Student: The target is a putative conserved secreted protein from Ixodes ticks, and the binder is a 91-residue minibinder.

Target: MAIKKVALLCLALCSATARIRHGETDKCPPLDPNWEDKLDELFSALPADFPNAIPMGLFLDPDTDLGFMLGNTSFSGLAGLKPDRPYETFCRDSERVIQFSLRATEFLQLSIPWTMCSGLNGTIRTVAPLSRIEGQIHLNKTEGASKWVLESLEMVRLERQYITVDGMGSGAKTVIRWVDALMGGMTRVLWVNMSPIVISYALEDTARKVGISLKSTTKCLHYDS

Starting design: MSRAAILALFAALREEQVQTARFRRANGSERALRTVYRLEEGSIDDDGRVTMTLEMDSEFLPDGSEATEADDNEDLFAFVLERFREAIRAA

This is the structural model for those sequences.
Amino acid sequence: MAIKKVALLCLALCSATARIRHGETDKCPPLDPNWEDKLDELFSALPADFPNAIPMGLFLDPDTDLGFMLGNTSFSGLAGLKPDRPYETFCRDSERVIQFSLRATEFLQLSIPWTMCSGLNGTIRTVAPLSRIEGQIHLNKTEGASKWVLESLEMVRLERQYITVDGMGSGAKTVIRWVDALMGGMTRVLWVNMSPIVISYALEDTARKVGISLKSTTKCLHYDS
Amino acid sequence: MSRAAILALFAALREEQVQTARFRRANGSERALRTVYRLEEGSIDDDGRVTMTLEMDSEFLPDGSEATEADDNEDLFAFVLERFREAIRAA
């Protein structure tokens, strides 16, 4: 009986004492008490499909004079991104950091229409069924505890990928150029470099829909915000 | 002409190829990605259009992995591509 009342009084006094000692603990912003629930809500609200994910136009190979025009891309499977580890939090350089890990429970798929100056056109389809993405949300003193900044989003596991290119002409020159592109790192560009940008974009858009203030540091996402 | 060359390319690509690529992460550190690929399926339709599907397994390598030394100069895939390019040049 008395121990419980003393514990409640200590909690109230610790709150007042913590306010008095604010200078000792002001290196990192405090977390919103509901931060875990907000993060769960964000990830659970990711859309199944995200059209127009990559801006049209630019894949040039200056060494071969071969140019691809990329059309409106679509990214699917984002609704299957689920946390696969407990969220971690720590303080670094006066920033509060939340670290998360998402596993693809559905196949992630990119579908990209392409055209060439020759008039040839087709589709690139690529699937990454066993993938994991890690990222960090940062809070600093100048932005306040309720403004999340998404940083360091990256693909950390890619297994059993497939990439299909269709619509190539039977000209051996064209087929070789496609093989050169595929073997020259197109899969790395798509899954390591571009997919985190697309996912960051989807997270920022989803956060807006669920009322979470989230900003990505990626410049490509800057255009839609 | 180009059909026979494409079919020869399909046959060569059915064997596993290995490539290791280095890339720089946003935090400035370097990682290496080792990819094993092969042709899963290749076809030429009635209009002469080509479809190719590659299967790939990628692994992010630990710091200081030894795999980077061998992959640049021993890629069977690069050898096959060079033979293929020579065949096109001769046609």

How does the binder sit?

Tutor: Its third strand pairs with the target's strand around Q161 to M168, while its first helix rests against target V175 and V179. All structures and binding changes here are computed predictions, unconfirmed by measurement.

Student: Round 1 combines E40M and F84Y. Binder E40 touches target Y162, and F84, on the second helix, has no steady partner. What happens?

Tutor: The rank is about the same, so the start remains the running best. M40 still meets target Y162, and Y84 reaches target A172 and I176 in a shifted pose, without evident benefit.

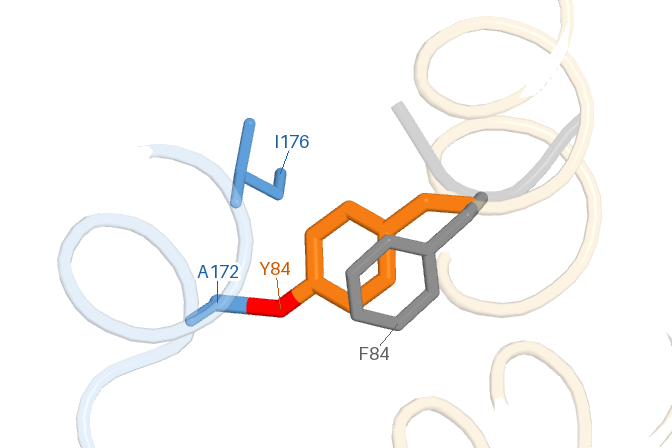
F84Y near target A172 and I176, with the old side chain gray, the new one orange and target residues blue. In every panel, a dashed line is a polar contact in that particular model; the text goes by what most predictions agree on, which may be fewer bonds.

Student: Round 2 tries V80A, at another second-helix position without steady contact.

Tutor: Predicted affinity hardly changes, and valine stays. A80 touches target V189, apparently adding little.

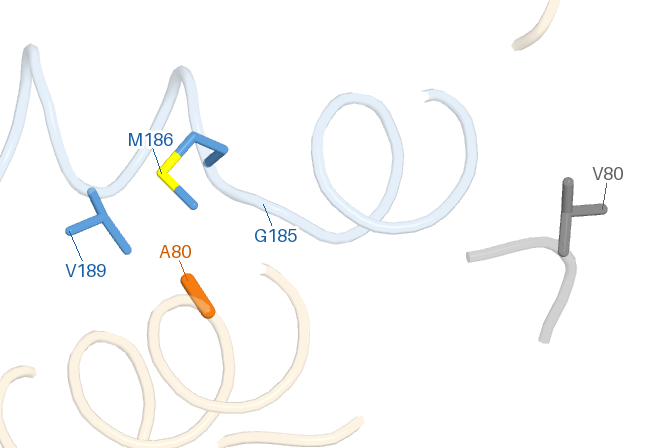
V80A near target M186 and V189, with the old binder overlaid on the new pose.

Student: Round 3 pairs F60Y with F77A. Binder F60 lies against target M155 to L158 and V192, while F77 lacks a lasting contact.

Tutor: This ranks higher and becomes the running best. Y60 hydrogen-bonds to the target's M155 backbone, and A77 meets target M186. The pose shifts, bringing binder L76 and F79 onto the target's G57 to F59 stretch. The hydroxyl may anchor the strand and alanine may let the helix approach, but neither substitution is tested alone.

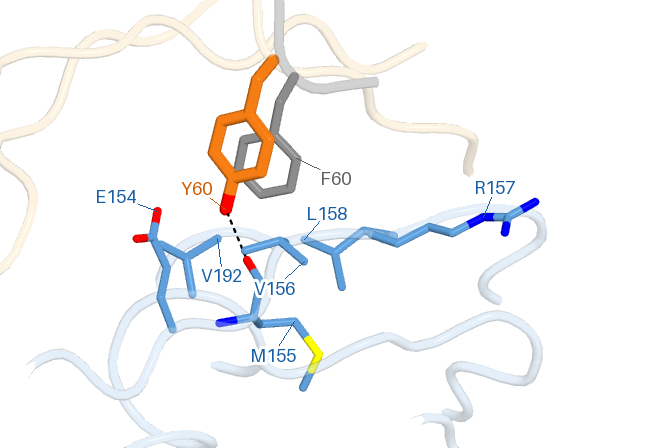
F60Y beside target E154 to L158 and V192.

Student: Round 4 is Q19K, where the first-strand glutamine now only grazes target M183 and G184.

Tutor: Predicted affinity increases, so K19 joins the running best. It rests on target M183, plausibly through its long hydrocarbon stem. Binder N73 and E74 also gain hydrogen bonds to target R188 and G184 respectively, so some benefit may be indirect.

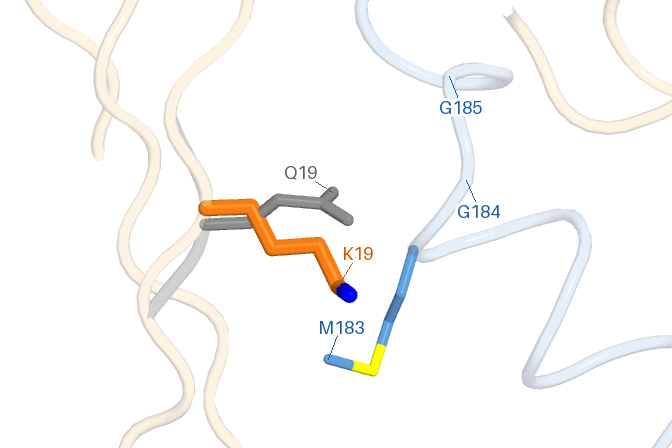
Q19K beside target M183, G184 and G185.

Student: What about L54I in round 5? The leucine pairs its backbone with target I163 and touches target L182.

Tutor: It ranks about level and is not kept. Isoleucine preserves both contacts and adds target M183, suggesting that either aliphatic shape fits.

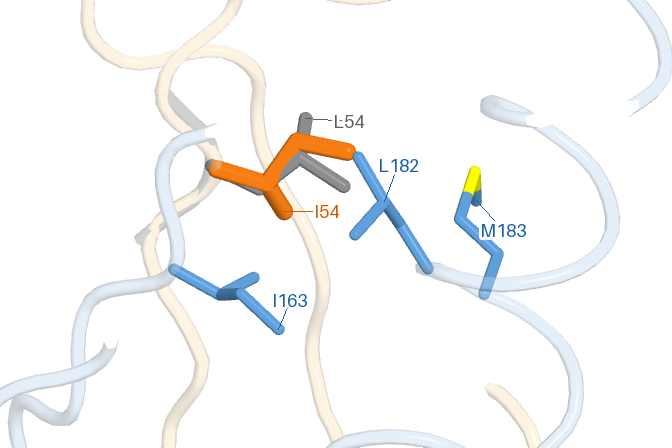
L54I among target I163, L182 and M183.

Student: Round 6 combines E40L and V80A. Binder E40 touches target Y162, and V80 now sits against target M56 and M186.

Tutor: The pair is a poorer predicted binder. L40 keeps its partner, but A80 has no steady contact. Shortening position 80, tolerated earlier, probably matters now that the helix lies on the target, though E40L may contribute.

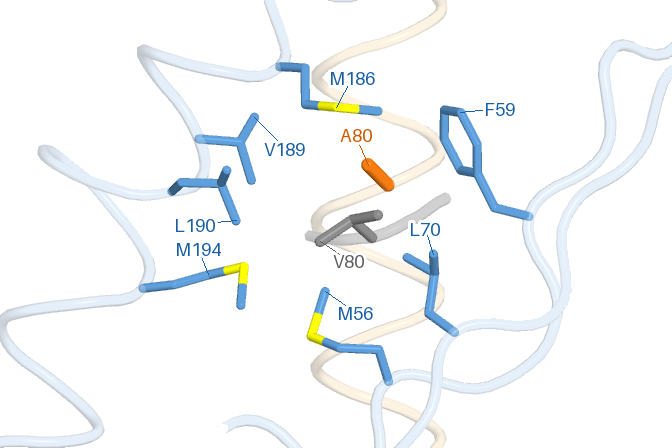
V80A near target M56, F59 and M186.

Student: Round 7 makes A26N, in a loop that brushes target L221 and H222.

Tutor: There is little change in predicted affinity, so alanine stays. N26 hydrogen-bonds to target N193 and touches target I197 and L221. Those added contacts do not explain the flat result.

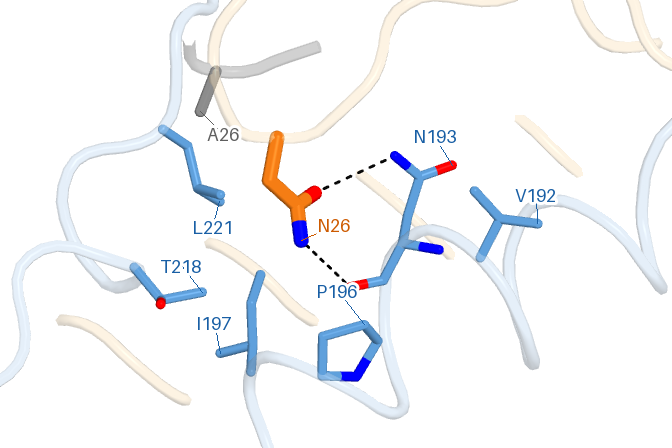
A26N near target N193, I197 and L221, with the old binder overlaid on the new pose.

Student: Round 8 is Y60L. The tyrosine bonds to the target's M155 backbone and leans on target L158.

Tutor: Predicted affinity decreases sharply. L60 touches target E154 and V156, with a backbone bond to the latter, but the bond to target M155 disappears. This site seems to reward tyrosine's reach and hydroxyl.

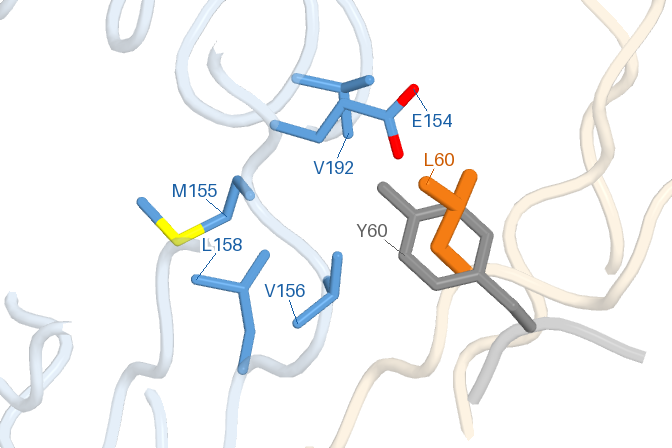
Y60L beside target E154, M155, V156 and L158.

Student: Round 9 brings T53F and M56L. Binder T53 touches target Y162 and hydrogen-bonds to target T164. Binder M56 pairs with the target's R160 and Q161 backbone and contacts target Q161 to I163 and T187.

Tutor: The design ranks far lower than the running best. F53 touches target T164 without the hydrogen bond, L56 loses target R160 and Y162, and binder V50 loses its backbone pairing. Either substitution could be loosening the strand.

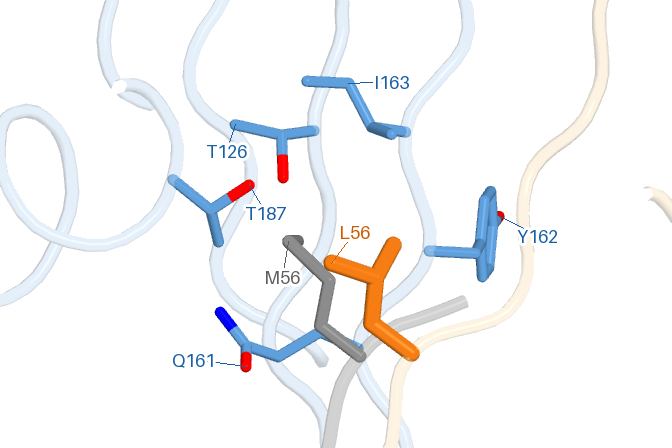
Binder M56L among target Q161, Y162, I163 and T187.

Student: Round 10 tries L33I and M52Y. Binder L33 touches target R188, while M52 pairs with target V165 and lies against target M168 and V179.

Tutor: That gives a much poorer predicted binder. I33 scarcely reaches the target. Y52 adds contacts, including a hydrogen bond to the target's V179 backbone, but binder N73 and E74 lose polar links. The ring may be too bulky here, although L33I could share the blame.

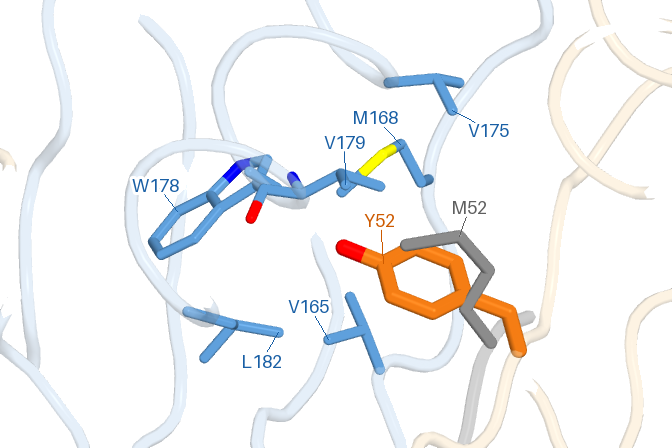
M52Y among target V165, M168, V179 and L182.

Student: And I88L in round 11, where the isoleucine meets target I197 and Y201?

Tutor: The rank barely moves, and the running best stands. Leucine touches the same residues, so hydrophobic character probably matters more than branching.

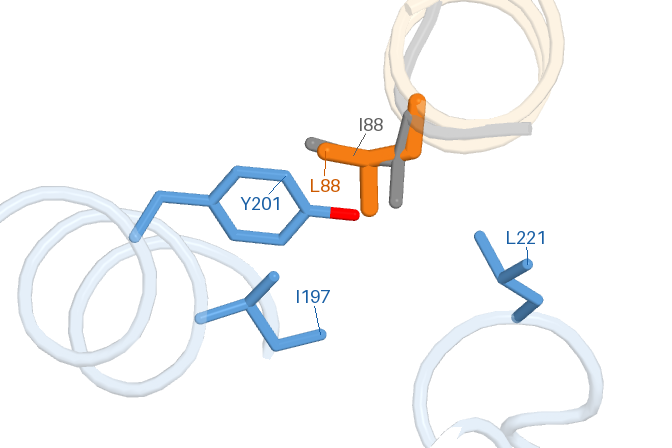
I88L beside target I197, Y201 and L221.

Student: Round 12 pairs D57T with L81A. Binder D57 hydrogen-bonds to the target's R160 backbone, and L81 touches target V189 and N193.

Tutor: Together they rank lower. T57 only skims target R160, and A81 meets target L221 instead. The cost could come from the lost bond, the reduced packing or both.

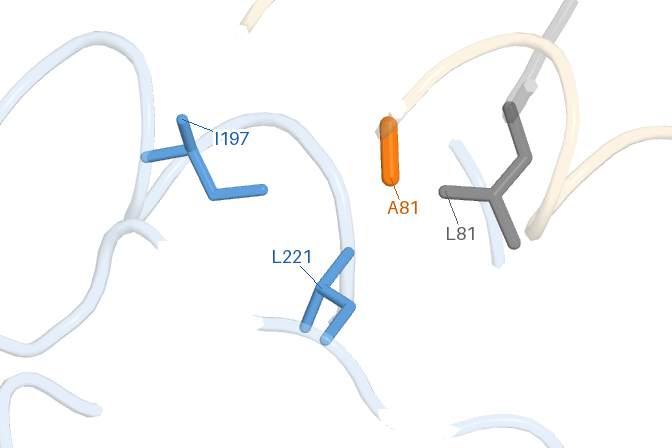
L81A near target I197 and L221, with the old binder overlaid on the new pose.

Student: Round 13 makes L54Y and E55I. The old side chains touch target L182 and Y162 respectively.

Tutor: Predicted affinity decreases. Y54 keeps its backbone pairing but trades target L182 for M183, while I55 still touches target Y162. Since isoleucine is tolerated at binder position 54, the ring may be too large, but losing the neighboring charge could also matter.

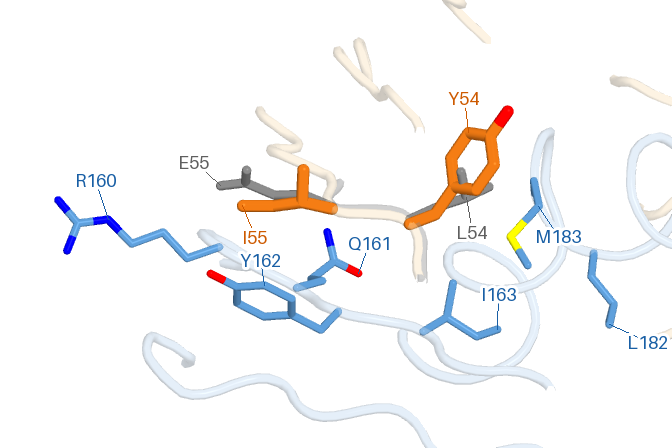
L54Y and E55I near target Y162, I163, L182 and M183.

Student: Round 14 is F84W. The phenylalanine now nestles among target I54, M194, I197 and V198.

Tutor: Tryptophan makes a poorer predicted binder. It loses target I54 while keeping the rest, and binder E74 loses its salt bridge to target R177. Perhaps the larger ring nudges the helix out of place.

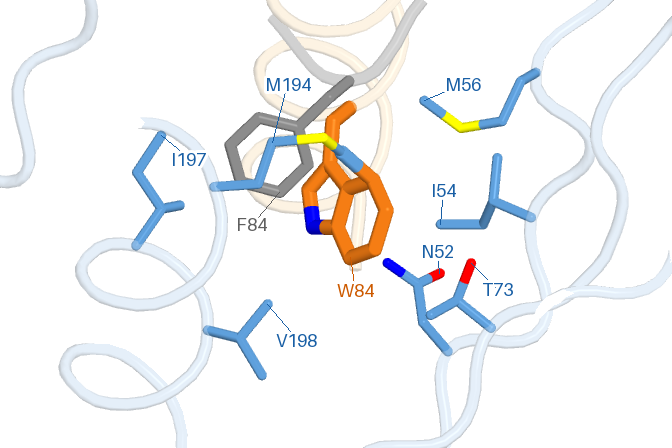
F84W among target I54, M194, I197 and V198.

Student: Round 15 combines M56L with N73Y. Binder M56 lies along target R160 to I163, and loop residue N73 hydrogen-bonds to target R188.

Tutor: This variant ranks lower. L56 again loses target R160 and Y162, and Y73 gives up the hydrogen bond for glancing contacts. The repeat hints that unbranched methionine fits better, though M56L is never tested alone.

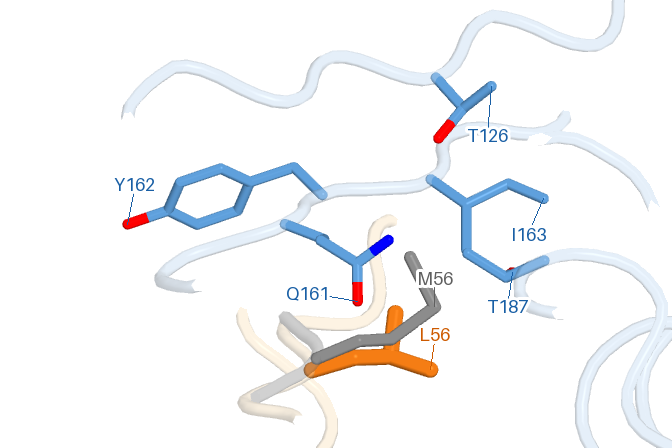
Binder M56L beside target Q161, Y162, I163 and T187.

Student: Round 16 tries V80S, at the valine against target M56 and M186.

Tutor: Predicted affinity decreases here. Serine makes no steady contact, the pose shifts, and binder E74 loses target R177, D180 and A181. A small polar group probably cannot replace valine against these methionines.

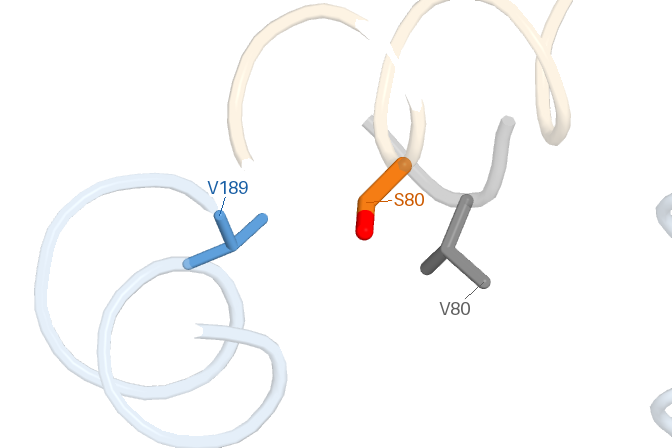
V80S near target V189, with the old binder overlaid on the new pose.

Student: Which design is best overall?

Tutor: The one from round 4, carrying Q19K, F60Y and F77A. It ranks far higher than the start, with a confidently predicted interface.

Best design: MSRAAILALFAALREEQVKTARFRRANGSERALRTVYRLEEGSIDDDGRVTMTLEMDSEYLPDGSEATEADDNEDLAAFVLERFREAIRAA

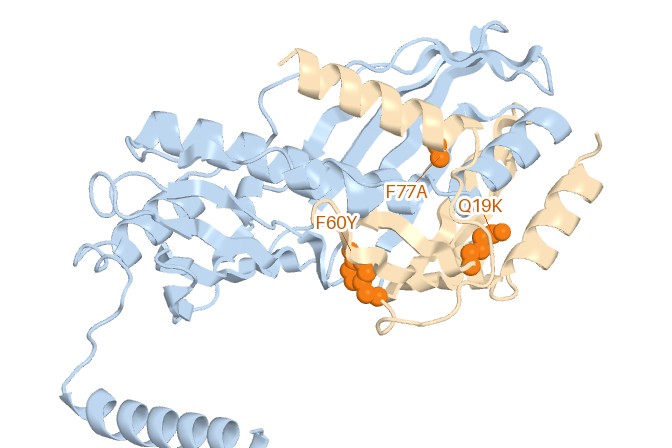
The final complex, with the target pale blue, the binder pale orange and side chains that differ from the start as orange spheres.

Student: So what does this target want from a binder?

Tutor: The predictions favor a paired strand and a closely seated helix. Along the binder's strand, they favor methionine at 52 and 56, leucine or isoleucine at 54, and hydrogen bonds from T53, D57 and especially Y60. On the helix, they favor small A77, with hydrophobic V80, L81 and F84, and isoleucine or leucine at 88. K19 against target M183 is also preferred.

They disfavor leucine at 60, serine at 80 and tryptophan at 84. Aromatic rings at 52 to 54 also look best avoided, though that evidence, like the evidence for 56, 57, 77 and 81, comes from paired substitutions.